Side-chain substitutions in a minibinder against an OmpH family protein

The target is an OmpH family outer membrane protein from Bacteroidota.

Target sequence: MKNLLLGLVLFIGFGAAAQSKVAHVDSQKLLDTMPSRKAAISQLDQIQKSGVAELEEMQKAFEAAYKIFMEKGNDMPPMIKENEQNKLMRMQQNLETRQGELEQELKTYSEQLNQPILERVQKAIEIVSERKKLNYVLDQSSMTMYYKGGMDITNEVITELLILDAASTKK

Starting binder sequence: SSRREEIVKKIARPLMELASYLKKKNPDGYINLLYLAYKARSPIELVESLLENADEESKKRVREVKEVVEELGKGLNADDYEKIRASIPPVD

Computed backbone of the complex, before any changes:
Amino acid sequence: MKNLLLGLVLFIGFGAAAQSKVAHVDSQKLLDTMPSRKAAISQLDQIQKSGVAELEEMQKAFEAAYKIFMEKGNDMPPMIKENEQNKLMRMQQNLETRQGELEQELKTYSEQLNQPILERVQKAIEIVSERKKLNYVLDQSSMTMYYKGGMDITNEVITELLILDAASTKK
Amino acid sequence: SSRREEIVKKIARPLMELASYLKKKNPDGYINLLYLAYKARSPIELVESLLENADEESKKRVREVKEVVEELGKGLNADDYEKIRASIPPVD
Repeated sequence: MKNLLLGLVLFIGFGAAAQSKVAHVDSQKLLDTMPSRKAAISQLDQIQKSGVAELEEMQKAFEAAYKIFMEKGNDMPPMIKENEQNKLMRMQQNLETRQGELEQELKTYSEQLNQPILERVQKAIEIVSERKKLNYVLDQSSMTMYYKGGMDITNEVITELLILDAASTKK
Repeated sequence: SSRREEIVKKIARPLMELASYLKKKNPDGYINLLYLAYKARSPIELVESLLENADEESKKRVREVKEVVEELGKGLNADDYEKIRASIPPVD
């Protein structure tokens, strides 16, 4: 939903019988004000730091095993040496696999955290639009557009958004 | 973005070829390549470390990689290097 307002078609009709009411909103400013979005960013940062720490521990374990092998590998019987080589290759493969898993986990969790945030933004825009009888709301932060004057509903949407956001975080 | 990805592939390919050679001919050297790749922070750091530890046959291949890295590797960031490192083990 990072393209929340891209589907809107500006329709301006002539004549008194059909008038479309259009407003604009700064979606970046909406997102920047949400405590739940700030919390989501903090949670994602914590998960990323935890993943980096896990990978660093795995890297240290691989380095330690490598150093032992370099010290003692030439003194091992051939079958034992071959098993230790295979162990080191598997440790490195596990590092790459785990790094890929952590990247995917972060992506999935980011999507899970972002979806309810975007739903609240959409709902806040809907509440203000119904109150003001608007037909279209354009996202000024996602496209280049001229809006000298016009109806800016950003602050009104922020008010509704913060109410919705506070309600969603009640324990 | 497209240009940067092409540079990553041009550096990764000779490293993959070196890895395949070492895995068959010198398993200890392959283990050393994997180890040095995780210690290094850049493609140039990796190839310099490999030159310090390579046998004569491998040195020739490492020097060829170094020439590619010196020509193309300027401006690569840590994410670019992670992609290069991830490509070093043969994927089958």

All structures and effects on binding described here come from a prediction model, not from laboratory tests.

The first design makes the substitution P90K. It seems that this change, placed in the starting binder, is highly favorable to predicted binding. The start has no reliable placement on the target, whereas this design does. Binder K90 makes no consistent target contact, so contacts do not explain the gain, though removing a proline may help the end of helix 5 fold. This design becomes the parent, the best so far and the base for further substitutions.

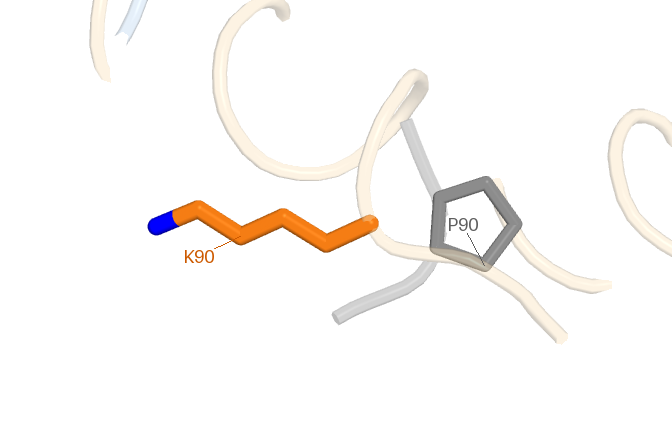
P90K, with the old side chain in gray and the new in orange; target residues, blue in close-ups, are too distant to be drawn here. These views use one predicted model apiece and draw its polar contacts as dashes; the text follows the consensus of the predictions, so the two can differ.

As a result of D28Y+I31K, much predicted affinity is lost. In the parent's helix 2, D28 forms a salt bridge with target K81, hydrogen-bonds to Q85 and rests against F69. Binder I31 nestles among target Y66, Q85, L88 and M89. The new design cannot be placed reliably, plausibly because it removes an ion pair while putting a charge into a greasy patch.

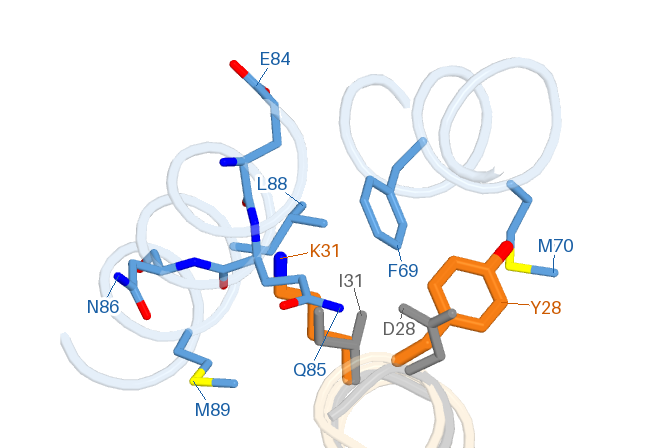
D28Y+I31K overlaid on the parent's pose, near target F69, Q85, L88 and M89.

For Y30K+I31S, the computed binding outlook is strongly negative. Binder Y30 and I31 both lie against target M89 in the parent, and with lysine and serine there, no dependable arrangement emerges. A likely reason is that neither replacement covers the methionine as well as a ring or a branched hydrocarbon does.

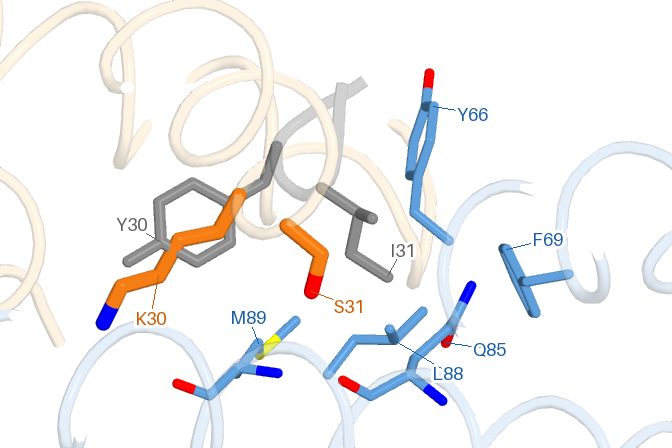
Y30K+I31S overlaid on the parent's pose, near target Y66, Q85, L88 and M89.

With I31Y+Y35W, predicted binding goes down sharply. The parent's Y35 sits against the rings of target F62 and Y66, a helical turn from binder I31. Both replacements are larger, and the binder's position becomes uncertain. This surface may need a particular shape as well as nonpolar character, although either substitution could be responsible.

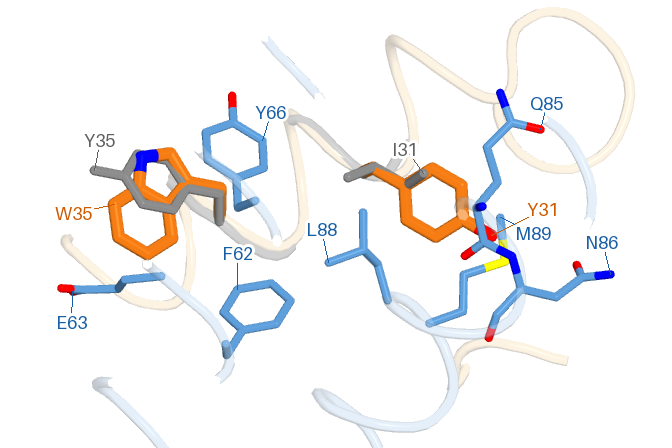
I31Y+Y35W overlaid on the parent's pose, near target F62, Y66, L88 and M89.

The modelled binding verdict on I31E+Y35F is much worse. Phenylalanine keeps the ring at binder position 35 and drops only the hydroxyl, while glutamate brings a charge to the spot beside target L88 and M89. No convincing complex results. The cost of burying that charge is the more natural suspect, but the pair does not isolate it.

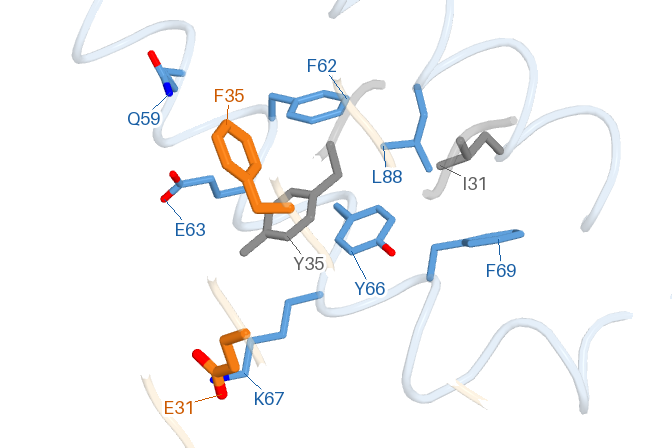
I31E+Y35F, with target F62, E63, Y66, F69 and L88.

It seems that Y38L+D79R, placed in the parent, is favorable to predicted binding. On helix 2, binder Y38 touches target Q59, Q92 and L95; leucine keeps Q59 and L95 and trades Q92 for F62. On helix 5, binder D79 has no regular partner, whereas arginine forms a salt bridge with target E103. A snugger nonpolar fit, better charge matching or both could account for the gain. Both substitutions are carried forward.

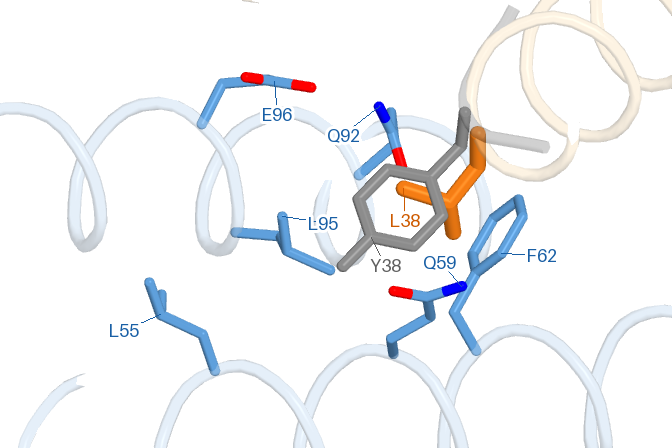
Y38L, with target Q59, F62, Q92 and L95.

As a result of K39H+R79H, predicted affinity is essentially neither gained nor lost. Binder K39 gives up its salt bridge with target E63, but histidine still touches that glutamate and hydrogen-bonds to it. The bridge from binder position 79 to target E103 disappears, as does a contact between binder Y35 and target E63. This suggests that neither ion pair is essential. The parent stays unchanged.

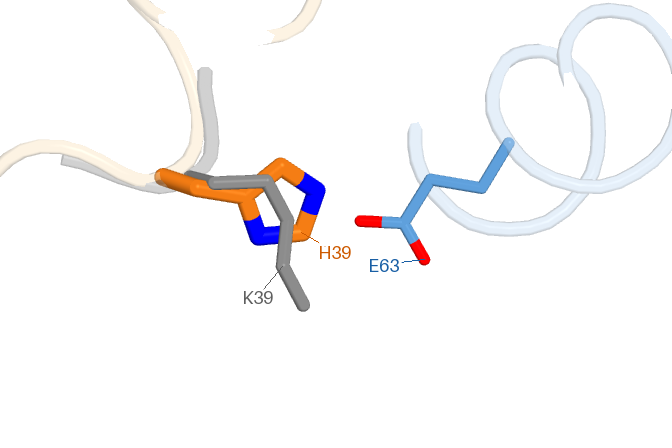
K39H, with target E63.

For P27H+R85F, the predicted binding outlook is strongly negative. Binder P27 only grazes target Q85, while histidine lies against both Q85 and M89. Binder R85, however, rests on target E96, forms a salt bridge with it and hydrogen-bonds to Q99, and phenylalanine keeps none of this. Binder L38 also loses target L95, and binder P89 loses target Q93. The missing arginine network probably matters, though the histidine may do harm too.

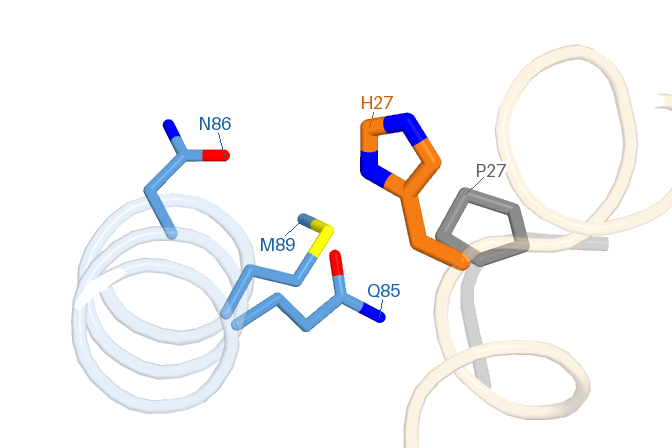
P27H, with target Q85, N86 and M89.

With I31Y+P89H, computed binding goes down steeply. In the parent, P89 on helix 5 lies against target Q92 and Q93, so this design alters both contacting helices, and it has no trustworthy placement. Tyrosine may again be too bulky for the space around binder I31, but its effect cannot be separated from that of the histidine.

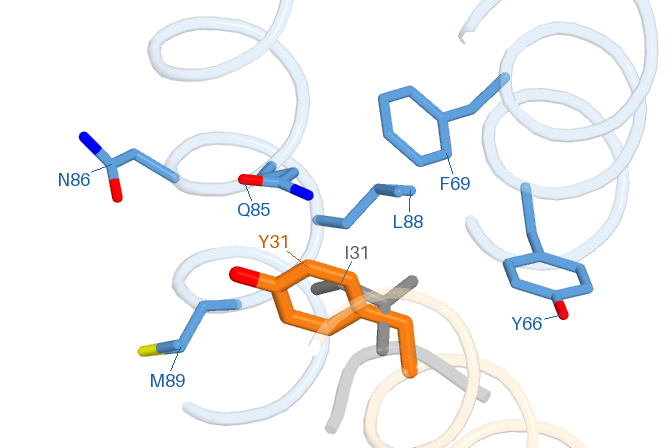
I31Y, with target Y66, F69, Q85, L88 and M89.

The predicted binding verdict on Y30K+L34F is much worse. Binder Y30 covers target M89 in the parent, and binder L34 meets target M89 and Q92. With both replaced, the model no longer settles on a complex. Lysine may shield the methionine poorly, and a rigid phenyl ring may not fit where leucine does. Keeping binder I31 is evidently not enough.

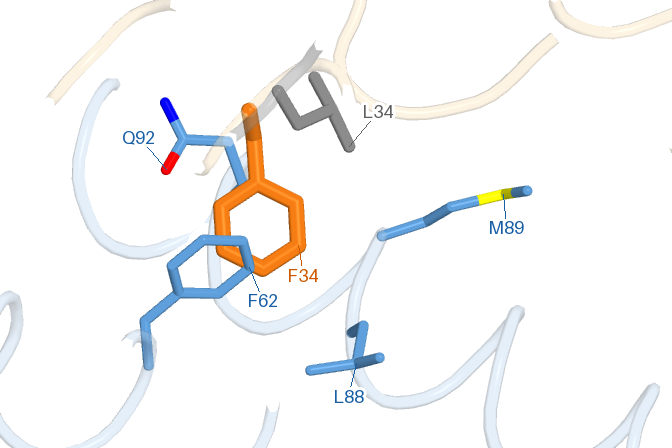
L34F overlaid on the parent's pose, near target F62, L88, M89 and Q92.

It seems that G29A+P89A, placed in the parent, is favorable to modelled binding. Binder position 29 has no lasting target contact as either glycine or alanine. At binder position 89, proline's packing against target Q92 and Q93 gives way to a backbone hydrogen bond with Q93, and binder K90 now leans on target E96. Alanine favors helices more than glycine or proline does, so either substitution might steady its helix. Both are carried forward.

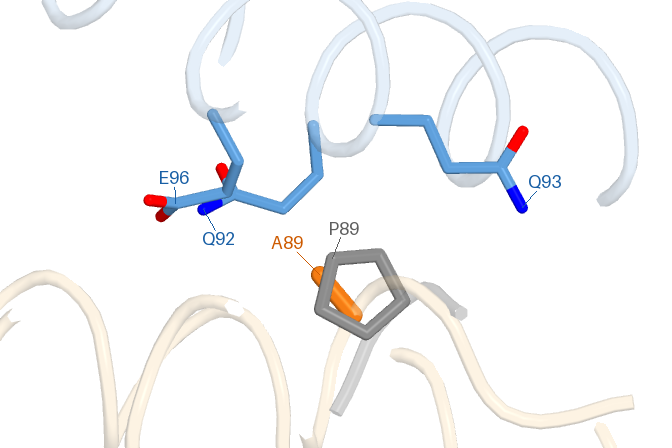
P89A, with target Q92, Q93 and E96.

As a result of N32E, expected affinity hardly changes. Binder N32, on helix 2, hydrogen-bonds to target Y66, whereas glutamate only brushes that tyrosine. The bond apparently contributes little, perhaps because water can satisfy the same groups. The parent keeps its asparagine.

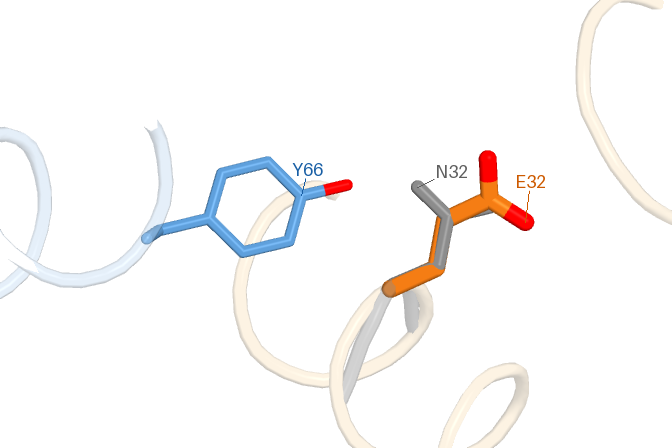
N32E, with target Y66.

For K25R+N32Q, the computed binding outlook is likely neutral. Binder position 25, on helix 1, stays positively charged and has no stable target contact either way. Glutamine preserves the amide at binder position 32 but is longer, and the hydrogen bond to target Y66 fades to a glancing touch. Neither substitution is kept.

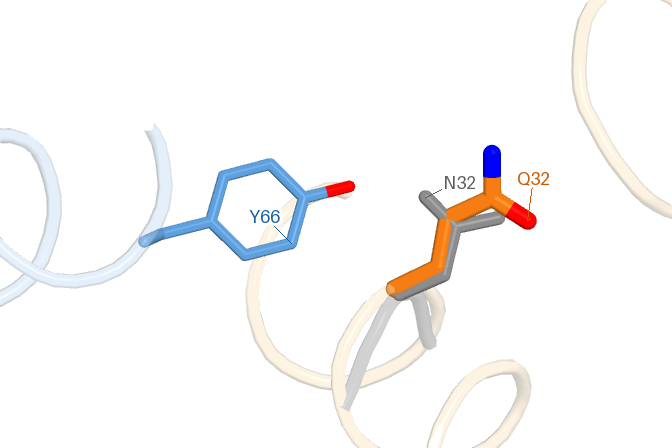
N32Q, with target Y66.

With N32A, predicted binding stays about where it is. Alanine's side chain cannot form a hydrogen bond and scarcely reaches target Y66. Since an acid, a longer amide and a methyl group all fare similarly, binder position 32 appears tolerant despite being at the interface. The parent is retained.

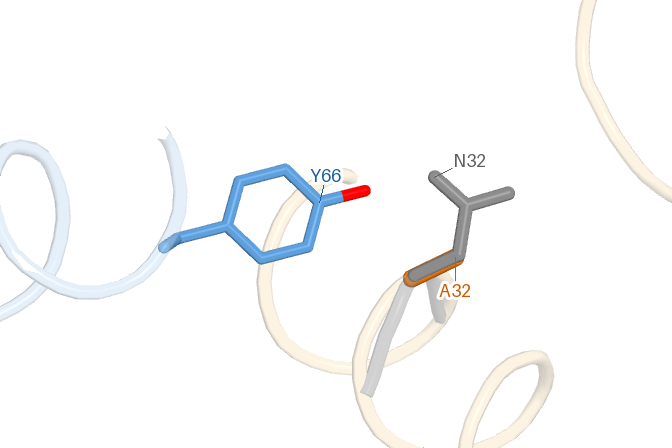
N32A, with target Y66.

The modelled binding verdict on P27H+Y35V is much worse. The parent's P27 skims target Q85 and M89, while its Y35 presses against target F62 and Y66. The new design has no well-defined position on the target. Valine is probably too short to replace the ring and is less suited to a helix, but P27H appears in another poorly ranked design and may share the blame.

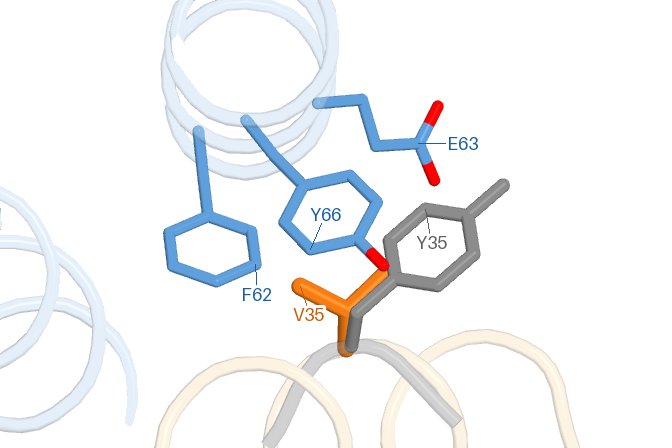
Y35V overlaid on the parent's pose, near target F62, E63 and Y66.

As a result of A86I, a great deal of predicted affinity is lost. Both alanine and isoleucine at this helix 5 position touch target E96, but with isoleucine, binder K90 loses its own contact with that glutamate. The visible change is small for so large an effect. One possibility is that the branched side chain crowds a spot where the helix needs to approach closely. The parent keeps alanine.

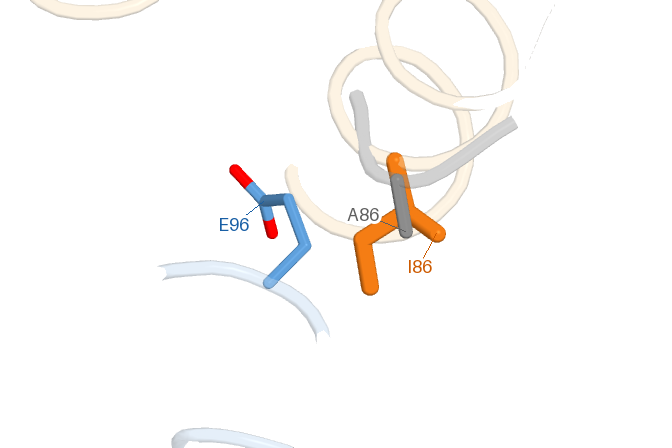
A86I, with target E96.

The best design overall carries G29A+Y38L+D79R+P89A+P90K. It ranks far above the start and has a confidently predicted interface.

Final binder sequence: SSRREEIVKKIARPLMELASYLKKKNPDAYINLLYLALKARSPIELVESLLENADEESKKRVREVKEVVEELGKGLNARDYEKIRASIAKVD

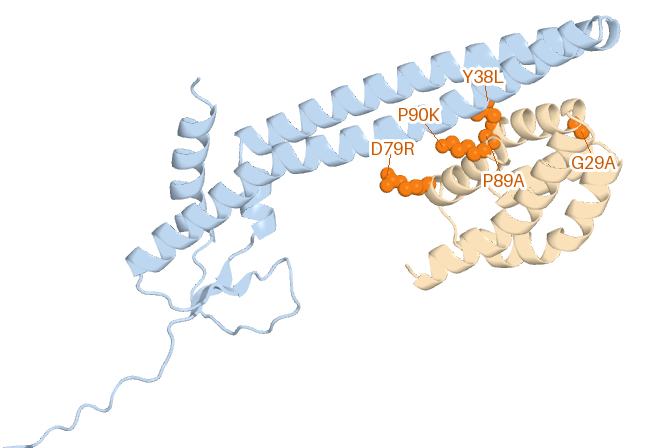
The whole final complex, with the target in pale blue, the binder in pale orange and the side chains that differ from the start as orange spheres.

The predictions favor a binder that lays helices 2 and 5 against the target's helical surface. Helix 2 supplies the nonpolar core: aromatic Y30 and aliphatic I31 and L34 gather around target M89, aromatic Y35 meets target F62 and Y66, and L38 meets target Q59 and F62. Complementary charges flank this core, with binder D28 facing target K81 and binder K39 facing target E63. Every design with a charged, small polar or aromatic residue at binder position 31 fares far worse, though always alongside another substitution. Binder position 32 is forgiving, and histidines at 39 and 79 are tolerated together.

On helix 5, the predictions favor arginine at 85 to engage target E96 and Q99, and a small side chain at 86. Binder E82 also hydrogen-bonds to target Q99, although it sits near the like charge of target E103. The salt bridge from binder R79 does not persist in the final interface. Lysine is strongly preferred to proline at binder position 90, and alanines at 29 and 89 help as a pair. The changes to avoid are added bulk at binder position 86 and, on the evidence of paired substitutions, disturbing the fit of binder Y30, I31, L34 and Y35 or swapping the charges of binder D28 and R85 for aromatic rings.